# Fitting a nanobody to a Pseudomonas DUF3717 protein

A phenylalanine on a helix, flanked by alanine, glycine and leucine side by side on the surface, marks the site considered here on the DUF3717 domain-containing protein from Pseudomonas. Every structure and binding outcome below is predicted by computation, and none is measured.

Target sequence: MTATVTVSIISRADLQDALVRCCDQHPASGNGHCLHPDAALMADLFGLMLHFRKDSTATADINPAIIAAFERWNKAE

Starting nanobody (VHH): QLQLVESGGGLVQAGGSMRLSCAASRNIALYAMGWHRQAPGKQRELVAKIVGNLPFYADSVKGRFTISRDNTKNTVYLQMNSLKVEDTAVYYCAAHHIINGEQYWGQGTQVTVSS

The predicted pose of the binder on its target:
Amino acid sequence: MTATVTVSIISRADLQDALVRCCDQHPASGNGHCLHPDAALMADLFGLMLHFRKDSTATADINPAIIAAFERWNKAE
Amino acid sequence: QLQLVESGGGLVQAGGSMRLSCAASRNIALYAMGWHRQAPGKQRELVAKIVGNLPFYADSVKGRFTISRDNTKNTVYLQMNSLKVEDTAVYYCAAHHIINGEQYWGQGTQVTVSS
Repeated sequence: MTATVTVSIISRADLQDALVRCCDQHPASGNGHCLHPDAALMADLFGLMLHFRKDSTATADINPAIIAAFERWNKAE
Repeated sequence: QLQLVESGGGLVQAGGSMRLSCAASRNIALYAMGWHRQAPGKQRELVAKIVGNLPFYADSVKGRFTISRDNTKNTVYLQMNSLKVEDTAVYYCAAHHIINGEQYWGQGTQVTVSS
């Protein structure tokens, strides 16, 4: 059963792992970097966290589509 | 390899406007995109950077320049308004891969602001 659970905090490390999992499952095609839509959403957040040097971020002000993409690829069980 | 090609540079009078474009050869979603400039006798400096959809600017251009990106066209823009003679430089598009850190540069476009 998939519950609609909104995580309250996303760590940069978990986001990176989710992004890599998505990119591994959906390897690039054509010219070598055609991104899955979920990867594109997660990359925006990951880039922001890198720029501001944040190890984690609260999800309260984050686009829910990005949180949903993260939750689809987060396998931290 | 990511290739970056700048366009839109040229000669403009002080107070004028100019728009630079940077066309990328591949999808730029995983790249922080930016514009740098180098004036004669000076070090190359960051002018503007866009991470995701968030822009960041050097203090010297804040309020006058606007960076934007269109990922569907793999293109980054720099709208330059209220140009000053001090803005004269070669402008370089840069891409910085947010995961592996690889950095790519265009060949540059000359912007000359005359009084």

Residues are numbered sequentially along each chain, not by an antibody scheme. Each mutant is made from and compared with the reference, the best design up to that point.

## 1. What does L30->R do in CDR1?

The starting nanobody has no reliable pose, so its L30 has no assignable partners. The substitution is a predicted loss. The arginine mutant cannot be placed reliably either, which leaves no contacts to explain the result.

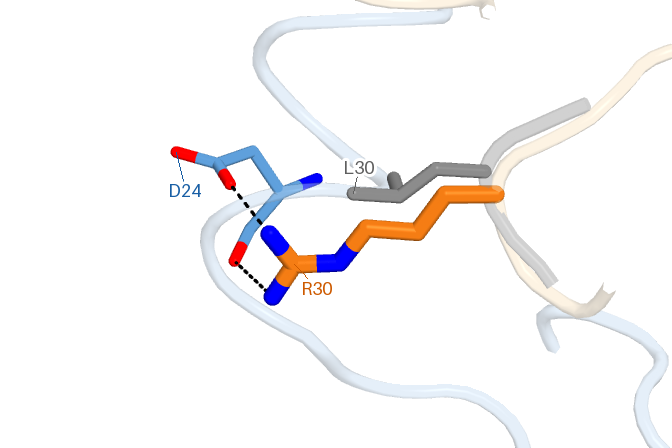
L30->R near target D24, with the old binder laid onto the new pose; close-ups show the old side chain in gray, the new in orange and target residues in blue. Dashes in these pictures mark polar contacts in a single prediction; the text goes by what most predictions agree on, which may be fewer bonds.

## 2. How does I99->Q fare in CDR3?

The partners of binder I99 are likewise unknown. Polar glutamine is predicted to be damaging, and the starting design remains the reference. The pose is still too uncertain to suggest a structural reason.

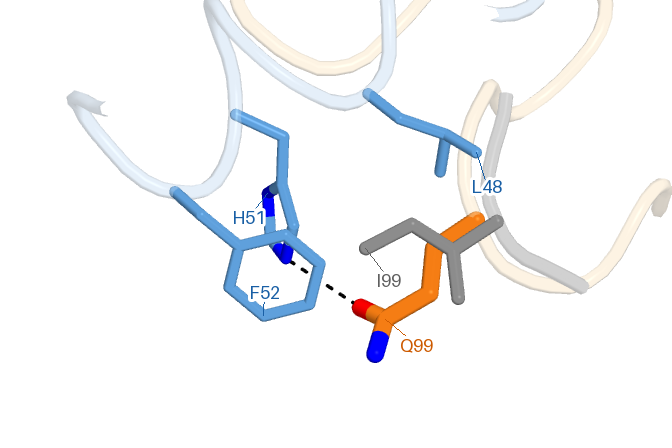
I99->Q with target L48, H51 and F52, the old binder laid onto the new pose.

## 3. What about I99->L?

This substitution keeps the size and hydrophobicity of binder I99 but moves its branch one carbon outward. It brings a large predicted gain and becomes the reference. A credible pose emerges, with L99 against target L19, V20 and F46. Leucine's shape probably fits this nonpolar patch better than isoleucine's, and its chemistry better than glutamine's.

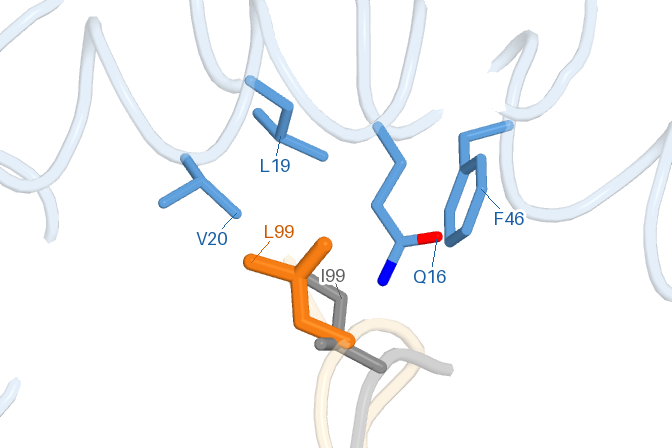
I99->L with target Q16, L19, V20 and F46.

## 4. What follows from I98->V next door?

Binder I98 in CDR3 rests against target A43 and F46, and valine is one carbon shorter. The result is a large predicted loss. The pose becomes uncertain again, suggesting that isoleucine's full reach is needed to meet the helix.

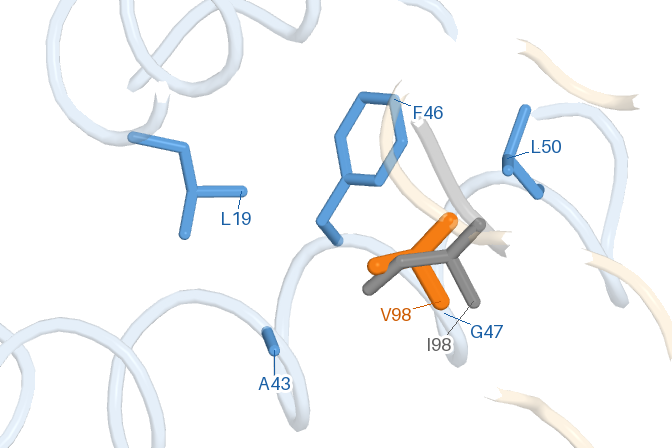
I98->V with target L19, A43, F46, G47 and L50.

## 5. How does CDR2 respond to K49->Q?

Binder K49 forms a hydrogen bond with target H51. Glutamine in its place is predicted to be strongly damaging, and no dependable pose remains. Glutamine can also donate hydrogen bonds, but it may be too short to make this one.

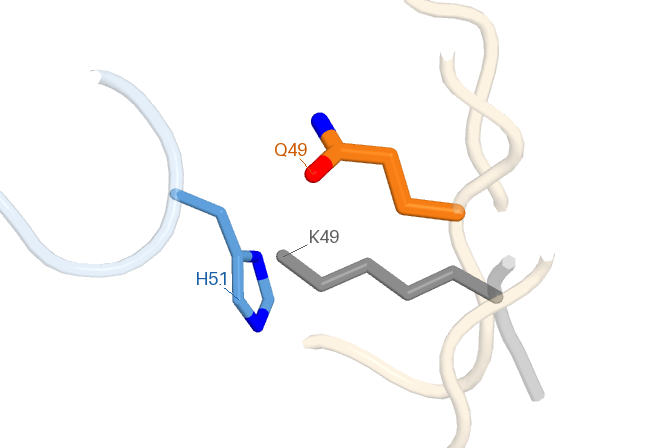
K49->Q with target H51.

## 6. What is the effect of V51->L?

Binder V51 in CDR2 lies against target G47 and L48. Enlarging it to leucine gives a large predicted loss and an unresolved pose. Because glycine has no side chain, G47 permits a close approach to the helix, which a longer binder residue may obstruct.

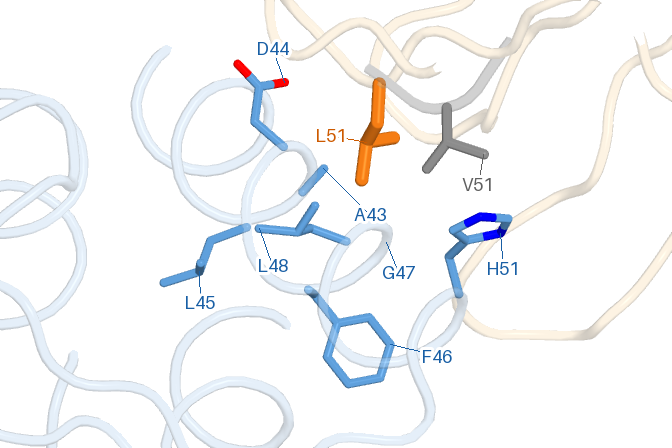
V51->L with target residues including D44, G47, L48 and H51.

## 7. Does N53->G make a difference?

Binder N53 in CDR2 has no consistent contact with the target. The substitution is predicted to be advantageous and is carried forward. Glycine has no regular partner either, but binder framework residue R69 gains a salt bridge to target D44. Glycine's backbone freedom may let the loop settle in a way that brings those charges together.

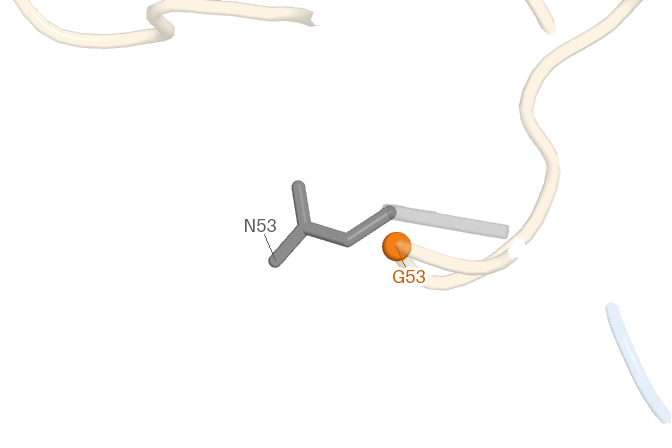
N53->G, with no target residue near enough to draw.

## 8. What happens with N27->L?

Binder N27 in CDR1 only grazes target H33 and C34. Leucine brings a large predicted loss, and the nanobody can no longer be placed with confidence. The two side chains are similar in size, so the polar amide may be what matters, either for shaping CDR1 or for facing the target's loop.

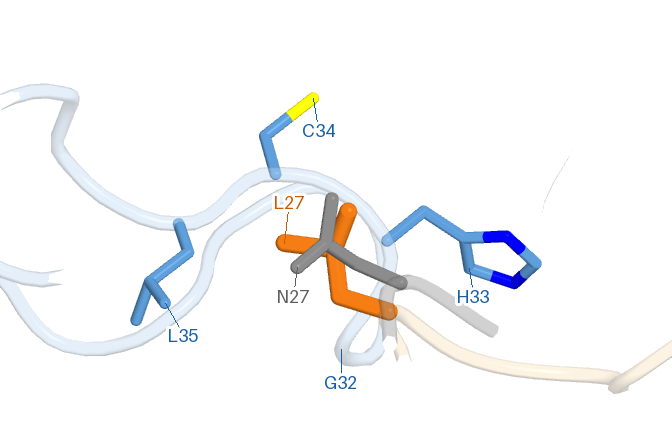
N27->L with target G32, H33, C34 and L35.

## 9. How does the pair Y31->Q/V51->H behave?

Binder Y31 in CDR1 leans on target H33, while V51 in CDR2 covers target G47 and L48. Together the substitutions are predicted to be severely damaging, leaving no trustworthy pose. Histidine may crowd the helix, as suggested for leucine, and losing tyrosine's ring may also be costly. Their effects cannot be separated.

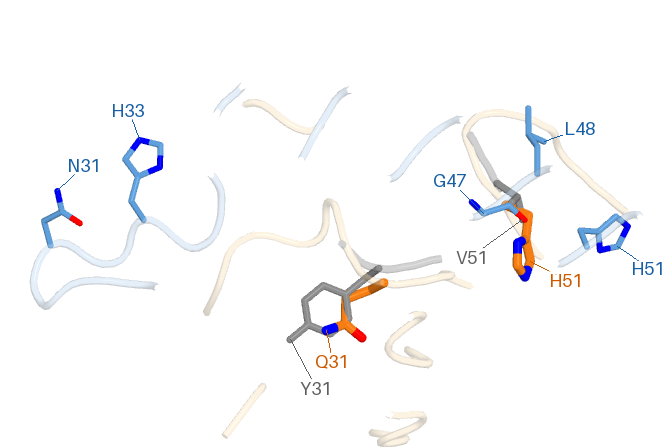
Y31->Q/V51->H with target N31, H33, G47, L48 and H51.

## 10. What comes of A32->I/L54->I?

Binder A32 in CDR1 has no regular target partner, and L54 in CDR2 touches target L48. The pair yields a predicted gain, and both substitutions enter the reference. Binder I32 still lacks a consistent contact and I54 still meets L48, so the contacts do not explain the gain. Neither substitution can be credited alone.

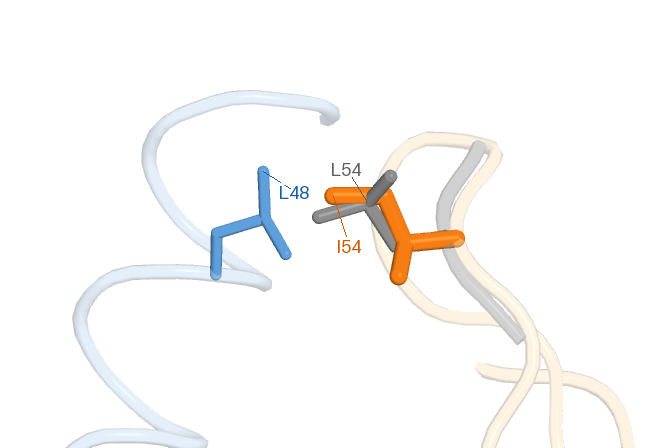
L54->I with target L48.

## 11. What does A29->I change?

Binder A29 in CDR1 sits against target A40. The bulkier isoleucine is predicted to be tolerated, with about the same result as alanine, and the reference keeps A29. Isoleucine maintains the A40 contact, and binder L30 now presses against target L19. There appears to be room for a larger side chain, but little reward for it.

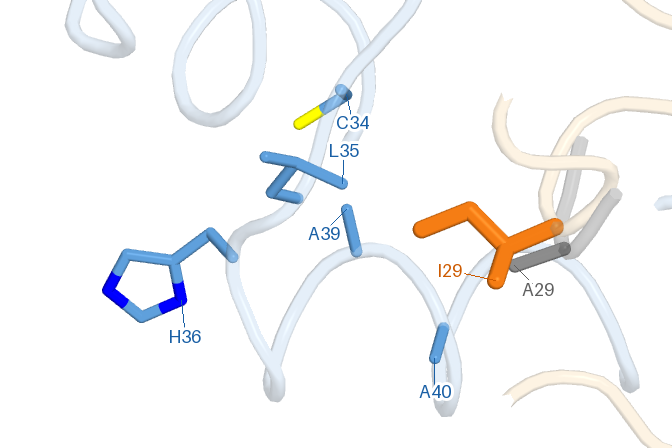
A29->I with target C34, L35, H36, A39 and A40.

## 12. How does I54->L/I98->A compare?

Binder I54, beside target L48, returns to leucine, while I98, against target A43 and F46, shrinks to a methyl group. A large predicted loss follows, with no well-defined pose. Alanine is the likelier cause, since earlier references carry L54 and shortening I98 alone is predicted to be damaging, although this mutant does not isolate it.

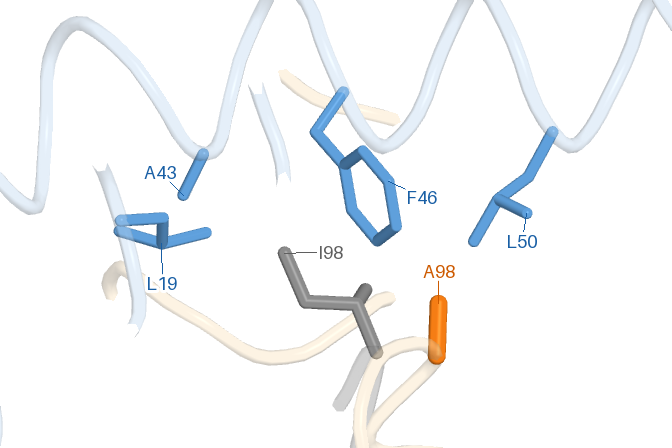
I98->A with target L19, A43, F46 and L50, the mutant laid onto the earlier design's pose.

## 13. And I98->Y?

Here the binder side chain touching target A43 and F46 becomes a large aromatic one. Tyrosine is predicted to be strongly damaging, and its placement is unreliable. Taken with the valine and alanine mutants, this suggests a snug space that smaller residues underfill and tyrosine overfills.

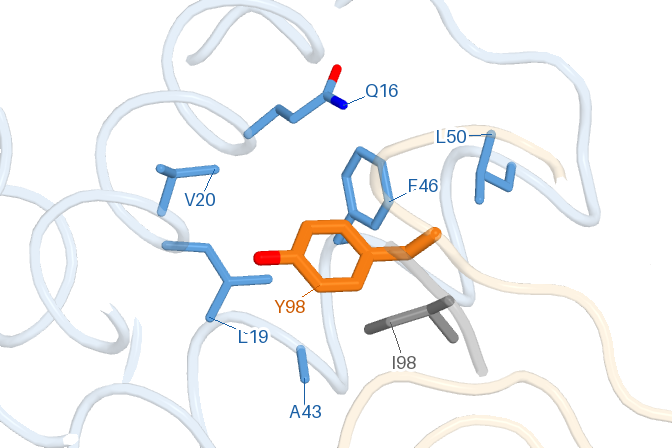
I98->Y with target Q16, L19, V20, A43, F46 and L50.

## 14. Where does L30->Q lead?

In the reference, binder L30 lightly brushes target L19, C23, C34, A39 and A43. Glutamine produces a large predicted loss. The pose shifts, and Q30 makes only faint contact with L19, C23 and A43. These largely nonpolar surroundings probably offer a polar group little in exchange for the water it sheds, which would also fit the arginine result.

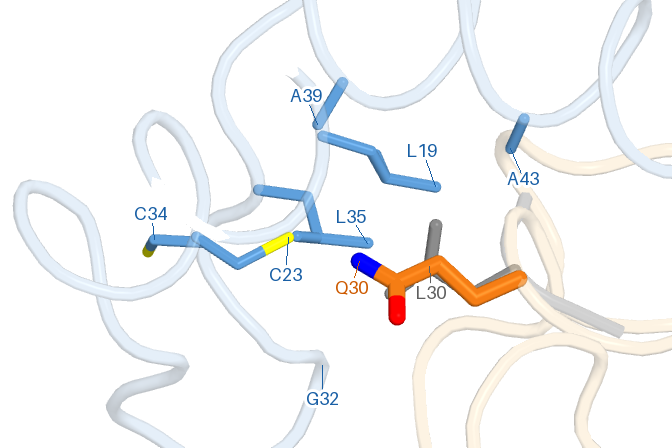
L30->Q with target residues including L19, C23, L35 and A43.

## 15. What does G52->L do in CDR2?

Binder G52 just reaches target D44 and L48. Giving it a leucine side chain is predicted to be highly damaging, and no convincing pose is found. There may be no room so near the helix, or the loop may need a backbone conformation that favors glycine.

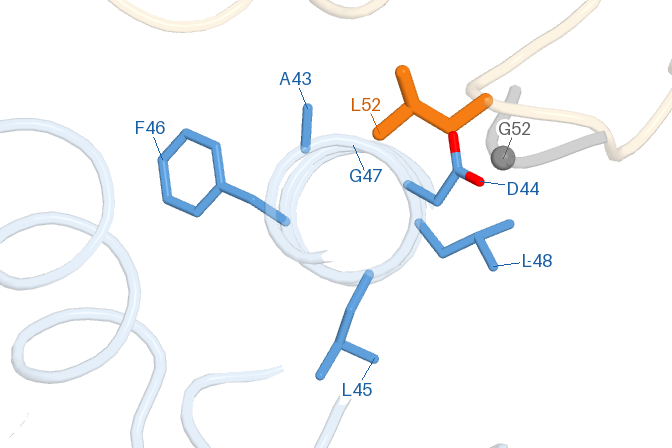
G52->L with target A43 through L48, the mutant laid onto the earlier design's pose.

## 16. How does Q103->D play out?

Binder Q103 in CDR3 makes no lasting contact with the target. Negatively charged aspartate gives a predicted gain and is kept. It has no steady partner either, but binder N27 gains a hydrogen bond to the backbone of target H33, and binder L30 settles against target L19. The effect is probably indirect, perhaps through loop shape or overall charge.

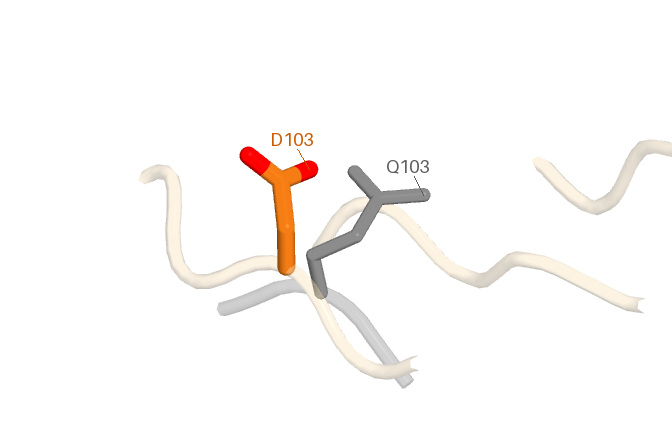
Q103->D, with no target residue near enough to draw.

## Which design comes out best?

The best design carries A32->I/N53->G/L54->I/I99->L/Q103->D. It represents a large predicted gain over the start, and its interface is modelled with confidence.

Its sequence: QLQLVESGGGLVQAGGSMRLSCAASRNIALYIMGWHRQAPGKQRELVAKIVGGIPFYADSVKGRFTISRDNTKNTVYLQMNSLKVEDTAVYYCAAHHILNGEDYWGQGTQVTVSS

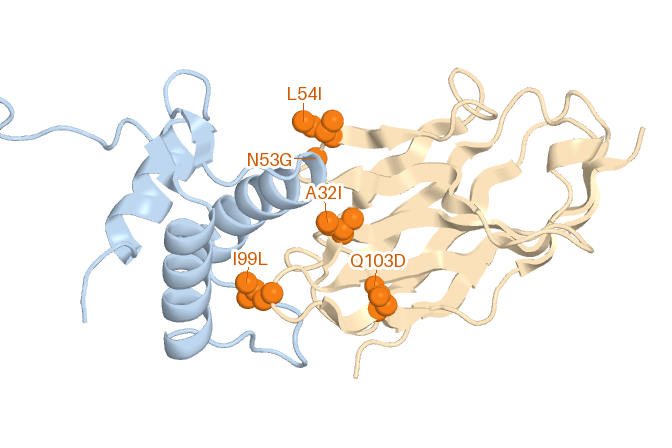
The whole final complex, with the target in pale blue, the binder in pale orange and the side chains that differ from the start as orange spheres.

## What does this target want from a binder?

The predictions favor precisely shaped aliphatic side chains around target F46. Binder I98 meets target A43, F46 and L50, while binder L99 meets L19, V20 and F46. From CDR1, L30 extends this hydrophobic surface over target L19, C23 and L35. Binder position 29, against target A40, accepts alanine or isoleucine.

In CDR2, they favor a compact V51 over target G47, L48 and H51, followed by glycines at positions 52 and 53. Binder I54 covers target L48, and binder F56 lies on target H51 and F52, though no mutant tests F56.

Polar contacts complete the modelled interface. Binder K49 hydrogen-bonds to target H51, and binder N27 to the backbone of target G32 and H33. The untested framework residues R69 and N74 add a salt bridge to target D44 and a hydrogen bond to target H33, respectively. Binder I32 and D103 belong to the favored design without any consistent target contact.

The predictions argue against polar replacements at binder positions 30 and 99, shrinking or enlarging I98, adding bulk at 51 or 52, and exchanging K49 for glutamine or N27 for leucine. Even lightly touching residues deserve caution, since replacing N27, L30 or G52 can bring a large predicted loss.